# A minibinder for a Bacteroidales nucleotidyltransferase domain

The target is a nucleotidyltransferase domain-containing protein from Bacteroidales.

Target sequence: MDRRTLTRDEALELVRKYKRVISARFDVEPKVMMFGSYSKGYANPDSDIDVAVIVPTYGDSKFEISKKLWRDVREVSFLIEPVLMAEDRQSPLYHDVMRTGVAV

Starting binder: SLEELIAEAPEELQPFYRKMERILDRIENRGEDDEEDDEDVREKLMIARWMIAEYEKEGPEIAAIFQARIARLLAAQ

The two are predicted to dock like this:
Amino acid sequence: MDRRTLTRDEALELVRKYKRVISARFDVEPKVMMFGSYSKGYANPDSDIDVAVIVPTYGDSKFEISKKLWRDVREVSFLIEPVLMAEDRQSPLYHDVMRTGVAV
Amino acid sequence: SLEELIAEAPEELQPFYRKMERILDRIENRGEDDEEDDEDVREKLMIARWMIAEYEKEGPEIAAIFQARIARLLAAQ
């Protein structure tokens, strides 16, 4: 069995592709950051590529936007797990991502 | 078995079904005071339900198995 963990650079390339795919859905290009195990160096073959998609606001549309982000994962890799975040609703997770994540 | 059904699915959808399985496994096994709150788990289950429905025509038997599992997990919330 040849399952292997992606390198950090391989994961980043997938995140760059994902950013390109999703950017068409937004009037202002979102900030996209890889976080979690691939950012911190403890990924294994089953680890998700955690991707923060950060917009100025999503208003009441978080669920509808999140569905489209999950649909777009298909165009890149089902390892990607997107998390929609907004600048106007900063959470503890948002602050962790900004501190420890890798921008693409 | 579900694994056999996934292996017979269109090759491009097999990774999707395995991802859904991993998501549901994590949710089902989170009973150790996981940091995710109940609303976040419920949202993730609703997204999974919607994603499975998107591919129902391609794999109706697989979709039914996943939808039954999702319904059970939602009821347990």
């Amino acid at each position: 069995m040849d399952r292997r963990t992606l390198t950090r650079d391989e994961a980043l390339e997938l995140v760059r592709k994902y950013k390109r795919v999703i950017s068409a859905r937004f009037d202002v290009e979102p900030k996209v950051m890889m976080f979690g195990s691939y950012s911190k160096g403890y990924a294994n073959p089953d680890s998700d590529i955690d991707v923060a998609v950060i917009v100025p606001t999503y208003g009441d549309s978080k669920f509808e936007i999140s569905k489209k982000l999950w649909r777009d994962v298909r165009e890149v890799s089902f390892l990607i797990e997107p998390v929609l975040m907004a600048e106007d609703r900063q959470s503890p997770l948002y602050h962790d991502v900004m501190r420890t994540g890798v921008a693409v | 078995s579900l694994e056999e059904l996934i292996a017979e699915a269109p090759e491009e959808l097999q990774p999707f079904y395995r991802k859904m399985e991993r998501i549901l496994d994590r949710i089902e096994n989170r009973g150790e005071d996981d940091e995710e709150d109940d609303e976040d788990v419920r949202e993730k289950l609703m997204i999974a339900r919607w994603m499975i429905a998107e591919y129902e025509k391609e794999g109706p038997e697989i979709a039914a198995i996943f939808q039954a599992r999702i319904a059970r997990l939602l009821a347990a919330q």

All structures and binding outcomes here are computed predictions, and none has been measured.

## The helices facing Arg71, Phe78 and Asp48

The first change to the binder is W50G, in helix 3. Predicted binding is about the same as for the parent, the best design so far, which here is the starting one. Trp50 lies against the target's Lys67 and Arg71, whereas glycine makes no lasting contact. Although an indole ring suits the long side chains of lysine and arginine, this pairing appears to contribute little. The parent is kept.

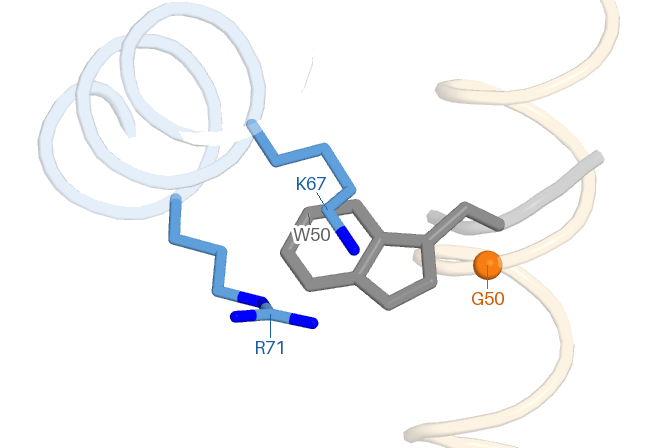
W50G near the target's Lys67 and Arg71, with the old side chain in gray, the new one in orange and target residues in blue. Here and below, any dashes link polar atoms that lie close in one sampled model; the text follows the consensus of the predictions, so the two can differ.

Variant P15G, in helix 2, is predicted to behave much like the parent. The binder's proline ring rests on the target's Phe78, which glycine only grazes. Close packing from position 15 therefore seems optional, and the edit is not carried forward.

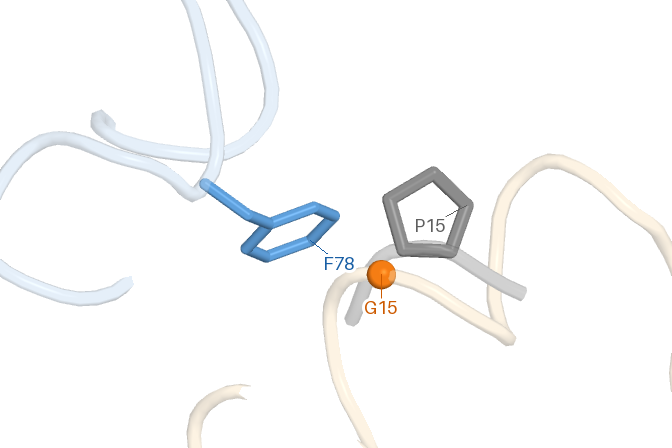
P15G beside the target's Phe78.

R26K, also in helix 2, is computed to be neutral for binding. Arg26 forms salt bridges with the target's Asp48 and Glu81, while lysine keeps only the one to Asp48. The binder's Glu43 also slips off the target's Phe63. One positive charge paired with one carboxylate is apparently enough here, but Arg26 stays.

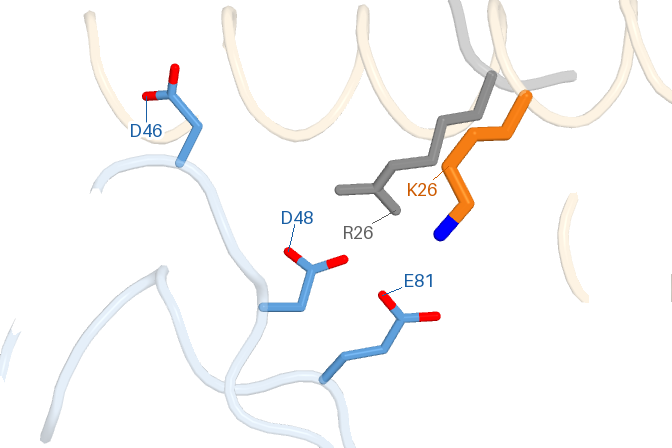
R26K with the target's Asp46, Asp48 and Glu81.

## Helix 3 along the target's Lys62 to Arg74

What I47T does, in the prediction, is reduce binding. The binder's Ile47 spans two aromatic rings of the target, Phe63 and Trp70. Threonine, smaller and partly polar, reaches only Trp70, and the binder's Glu43 loses its packing on Phe63 too. R26K shed that Glu43 contact without cost, so the likelier cause is the nonpolar surface missing at position 47. Isoleucine is retained.

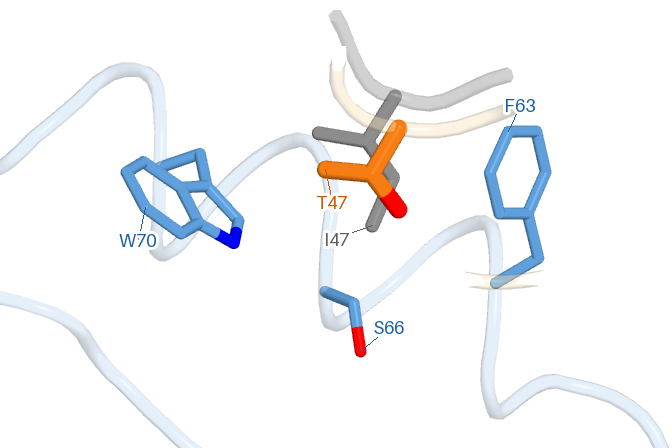
I47T among the target's Phe63, Ser66 and Trp70.

Set against the parent, E43N roughly matches it in predicted binding. Glu43 both forms a salt bridge with the target's Lys62 and leans on Phe63. Uncharged asparagine keeps only the Phe63 contact, while the binder's Ile47 gains packing on the target's Lys67. The salt bridge seems dispensable, though the parent remains unchanged.

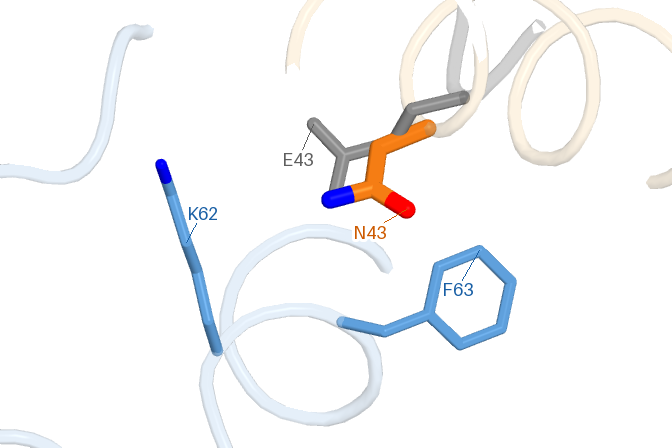
E43N next to the target's Lys62 and Phe63.

For the E54D variant, the predicted strength of binding holds steady. Glu54 pairs with the target's Arg71, and the shorter aspartate pairs with both Arg71 and Arg74. Either acid complements this basic patch. The extra salt bridge brings no evident gain, perhaps because water competes well for such charges, and Glu54 is kept.

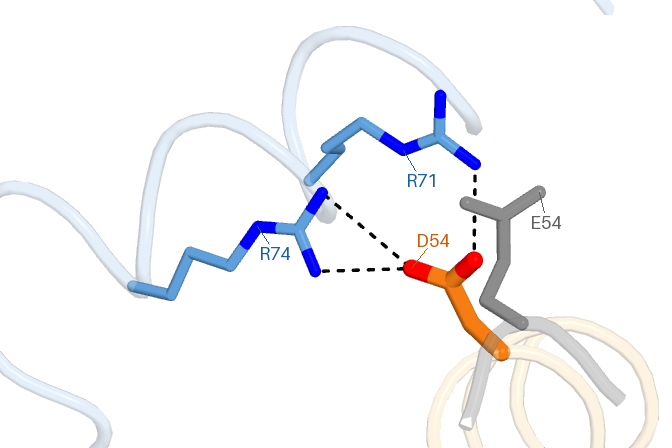
E54D facing the target's Arg71 and Arg74.

The next change is I47A, and the predicted outcome for binding is a decline. Like threonine, alanine touches the target's Trp70 but not Phe63, and the binder's Glu43 again leaves Phe63. New packing of the binder's Lys19 on the target's Asp48 and Glu81 does not compensate. Because alanine is nonpolar, the two variants together suggest that position 47 needs enough bulk to reach both rings. Ile47 stays.

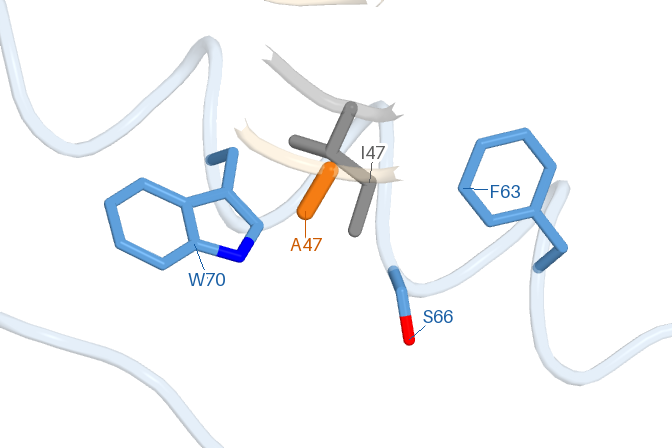
I47A among the target's Phe63, Ser66 and Trp70.

## Around the target's Glu81, Phe78 and Leu93

Variant K44H, in helix 3, is modelled as a binder equivalent to the parent. The salt bridge from Lys44 to the target's Glu81 becomes a hydrogen bond from histidine, and the binder's Lys19 gains packing on Glu81. A full charge seems unnecessary at position 44, possibly because the binder's Lys19 and Arg26 already pair with that glutamate. The edit is set aside.

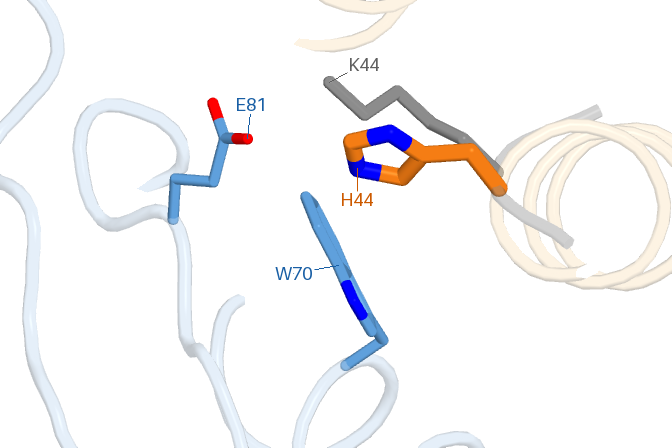
K44H near the target's Trp70 and Glu81.

P15V is predicted to be neutral for binding. Branched valine keeps proline's contact with the target's Phe78 and extends to Leu79. Elsewhere, the binder's Glu12 settles on Phe78 and its Ile47 on the target's Lys67. Adding packing at position 15 thus makes no more difference than removing it did, and the parent is retained.

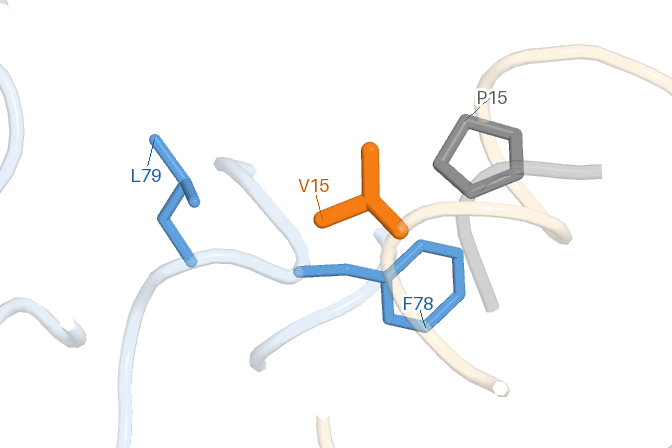
P15V against the target's Phe78 and Leu79.

K44R essentially leaves predicted binding as it was. Arginine preserves lysine's salt bridge to the target's Glu81, as expected when one long basic side chain replaces another. The binder's Ile47 picks up the target's Lys67, and its Glu43 lets go of Phe63. Lysine, histidine and arginine all appear adequate here, and Lys44 remains.

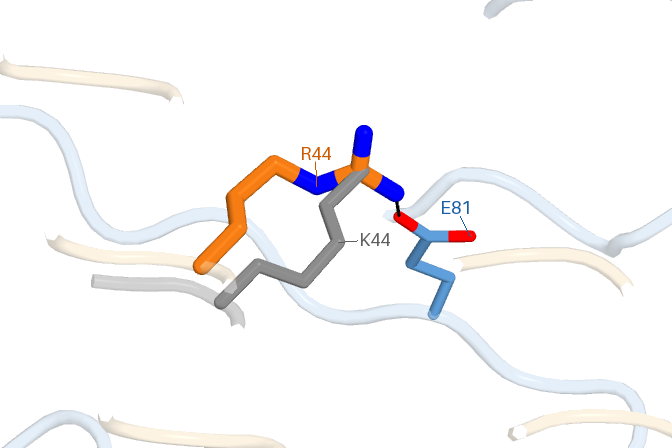
K44R with the target's Glu81.

The pair P15A and E35P is predicted to outperform the parent. Ala15 only brushes the target's Phe78, where proline had rested. In the binder's loop before helix 3, Glu35 had no stable contact, but Pro35 sits against the target's Leu93. The binder's Lys19 also gains packing on the target's Asp48.

Proline offers leucine a nonpolar ring and restricts its own backbone, which may steady the loop. That is a plausible source of the gain, given the tolerance of position 15, but neither edit is tested alone. Both pass into the new parent.

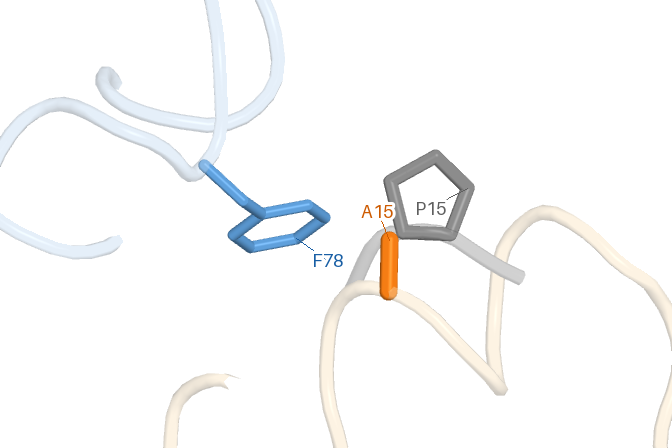
P15A, one edit of the pair, beside the target's Phe78.

For the K19A variant, in helix 2, the computed strength of binding is about unchanged. Lys19 forms salt bridges with the target's Asp48 and Glu81, packs against both and against Trp70 and Phe78, and hydrogen-bonds to the Phe78 backbone. Alanine keeps only the packing on Phe78. The binder's Arg22 takes over the backbone hydrogen bond, which may help explain why so well connected a residue can be spared. The parent keeps Lys19.

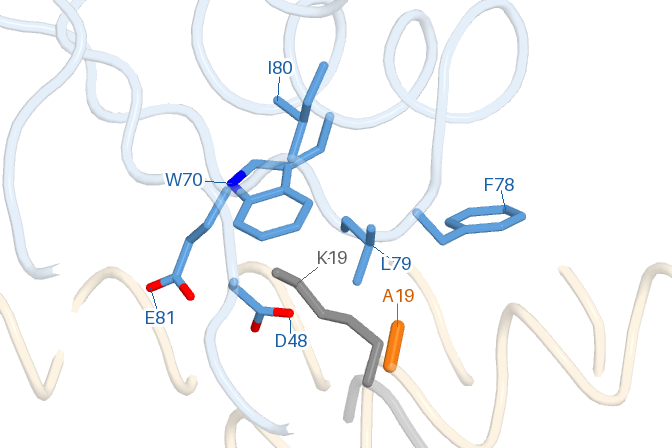
K19A with the target's Asp48, Trp70, Phe78 and Glu81.

## The charged patches at Asp48 and Arg71

Two changes are made together, R22M in helix 2 and D40V in helix 3, and predicted binding declines. Arg22 forms a salt bridge with the target's Asp48, whereas methionine lies against Asp46. Asp40 hardly reaches the target's Lys62, and valine instead contacts the target's Val83. The binder's Lys19 and Glu43 also lose packing on Asp48 and Lys62, respectively. Methionine cannot balance an acidic patch, which may explain the loss, but the two effects cannot be separated. Neither edit is kept.

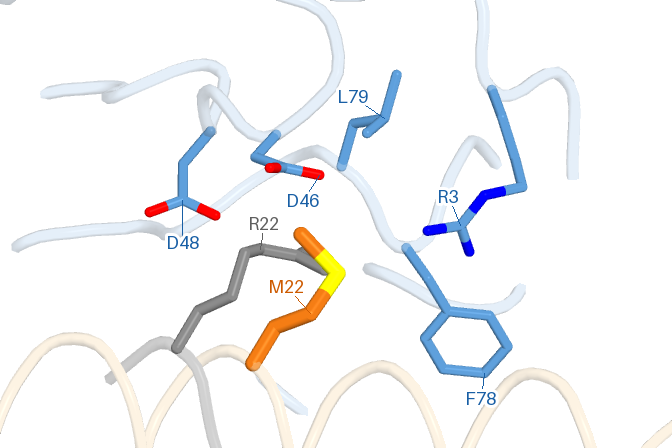
R22M near the target's Asp46, Asp48 and Phe78.

The variant carrying R26V and E54K is predicted to be a compromised binder. Val26 gives up arginine's salt bridges to the target's Asp48 and Glu81 and makes no stable contact. Lys54 replaces bridges to the target's Arg71 and Arg74 with a positive charge close to Arg71. The binder's Glu12 gains packing on Arg74 and its Arg22 a hydrogen bond to the target's Asp46 backbone, without offsetting the loss. Earlier edits at 26 and 54 preserved charge and were tolerated, so lost attraction, new repulsion or both could be responsible. The parent stands.

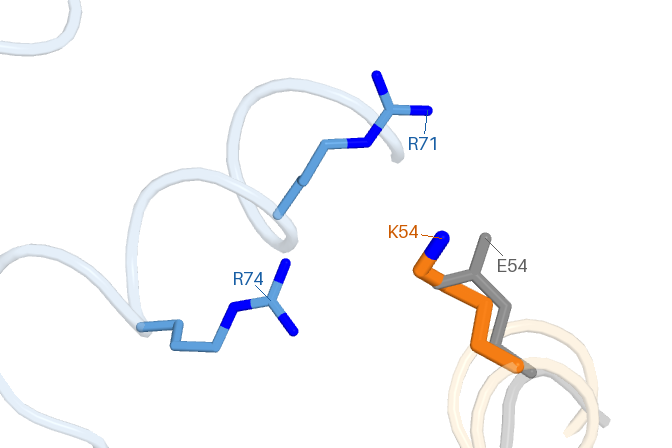
E54K, one edit of the pair, facing the target's Arg71 and Arg74.

R22Q is unfavorable for predicted binding. Glutamine hydrogen-bonds to the backbone of the target's Asp46 but cannot reproduce arginine's salt bridge to Asp48. The binder's Lys19 also loses packing on Asp48 and Trp70. This single edit shows that position 22 matters in the model, and together with the methionine variant it suggests that the positive charge is what counts. Arg22 is retained.

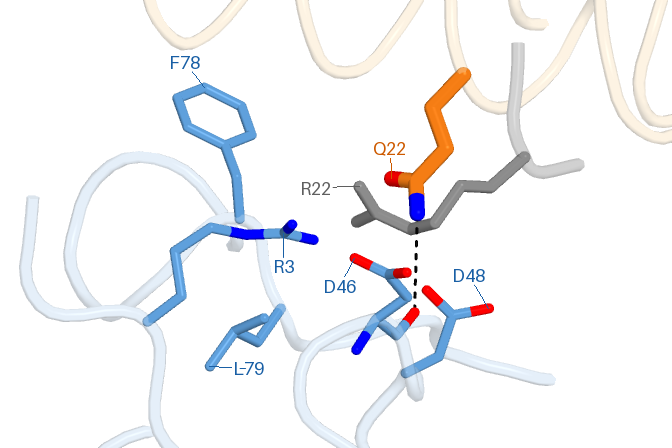
R22Q near the target's Asp46, Asp48 and Phe78.

## Helix 3 near Lys62 and Arg74

The effect of E43M is to boost predicted binding. In this parent, Glu43 lies along the target's Lys62 and forms a salt bridge with it. Methionine forgoes the bridge but packs on both Lys62 and Phe63. Asparagine also touched Phe63, with no gain in the starting design, so the benefit probably comes from a longer, nonpolar side chain covering the lysine's hydrocarbon stem as well as the ring. Met43 joins the parent.

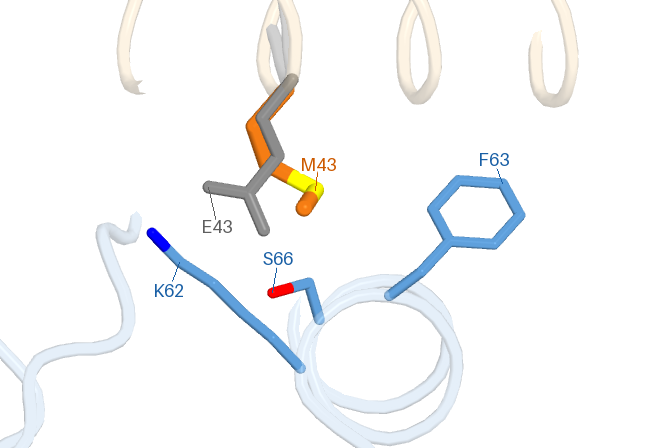
E43M with the target's Lys62, Phe63 and Ser66.

Compared with that parent, Y55R comes out ahead in predicted binding. Tyr55 makes only glancing contact with the target's Arg74, and arginine has no steady partner at all. Elsewhere, the binder's Glu39 gains a salt bridge to the target's Lys62, and its Ile23 shifts from Trp70 to Glu81. The binder's Lys19 and Lys44 lose their salt bridges to Glu81. These contacts do not clearly explain the improvement, which may be indirect. Arg55 is carried forward.

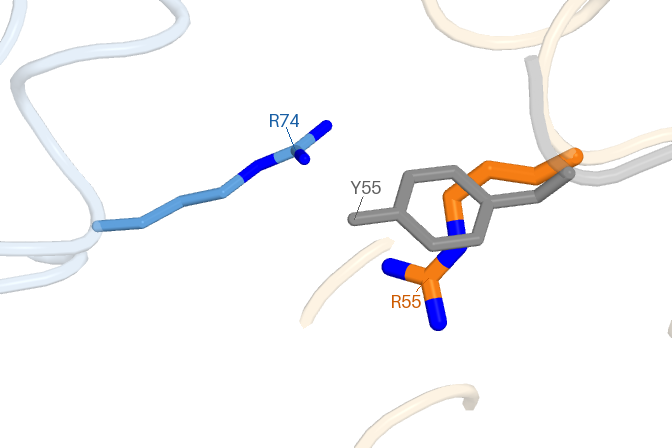
Y55R near the target's Arg74.

## The binder's loop at Ser91 to Leu93

For the E36D variant, the predicted strength of binding shrinks sharply. Glu36 rests on the target's Leu93, while aspartate, one methylene shorter, makes no lasting contact. Farther away, the binder's Arg22 loses its hydrogen bond to the target's Asp46 backbone, Ile23 returns from Glu81 to Trp70, and Lys19 trades packing on Glu81 for a salt bridge. The binder's Glu12 also meets Phe78. Since the charge is unchanged, reach toward Leu93 or the loop's shape is probably what matters. Glu36 stays.

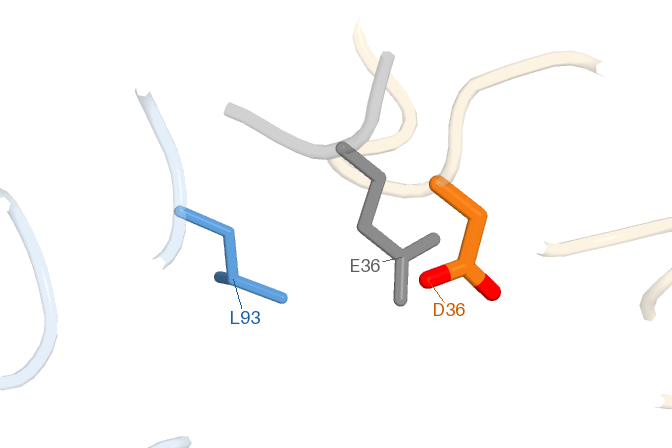
E36D beside the target's Leu93.

The neighboring loop residue is changed by D37E, and the predicted outcome is a steep decline in binding. Both aspartate and glutamate merely skim the target's Ser91 and Pro92, so their own contacts do not account for it. The binder's Glu36, however, now lies near the like-charged Glu81 of the target. The binder's Lys19 and Arg22 lose hydrogen bonds to the target backbone at Ile80 and Asp46, and Lys19 no longer packs on Glu81. Gains between the binder's Asp40 and Lys62, and its Ile23 and Trp70, do not make up the loss. The longer side chain may displace the loop, and Asp37 is kept.

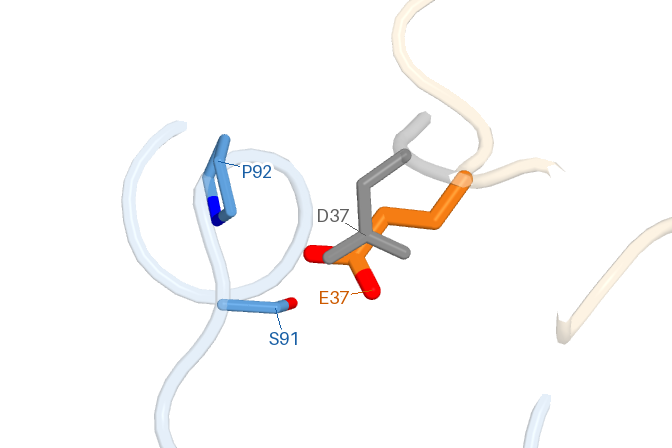
D37E next to the target's Ser91 and Pro92.

## What the target asks of a binder

The best design overall carries P15A, E35P, E43M and Y55R. It is predicted to bind far better than the starting design, and its interface is modelled with confidence.

Final binder: SLEELIAEAPEELQAFYRKMERILDRIENRGEDDPEDDEDVRMKLMIARWMIAEREKEGPEIAAIFQARIARLLAAQ

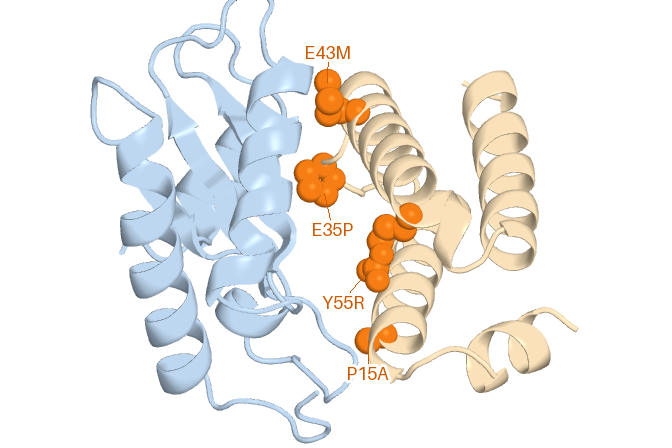
The final complex, with the target in pale blue, the binder in pale orange and side chains that differ from the start as orange spheres.

The predictions favor substantial nonpolar side chains over the target's Phe63 and Trp70. The binder's Ile47 spans the two rings, and Met43 covers Phe63 and Lys62. Small residues at 47 are best avoided.

At the target's Asp48, they favor a positive charge from the binder's Arg22. Keeping position 26 basic and position 54 acidic, opposite the target's Arg71, is also prudent, although those charges were altered only together. Arginine is preferred to tyrosine at binder position 55, for reasons that remain unclear. Binder positions 15, 19, 44 and 50 tolerate the single edits tried, however convincing their contacts look.

In the binder's loop, the favored sequence is Pro35, Glu36, Asp37. Pro35 packs on the target's Leu93 and Asp96 and shares a backbone hydrogen bond with Leu93, though its benefit was seen only alongside Ala15. The largest predicted losses come from shortening Glu36 or lengthening Asp37 by a single methylene, so the predictions favor preserving the length of these side chains as well as their charge.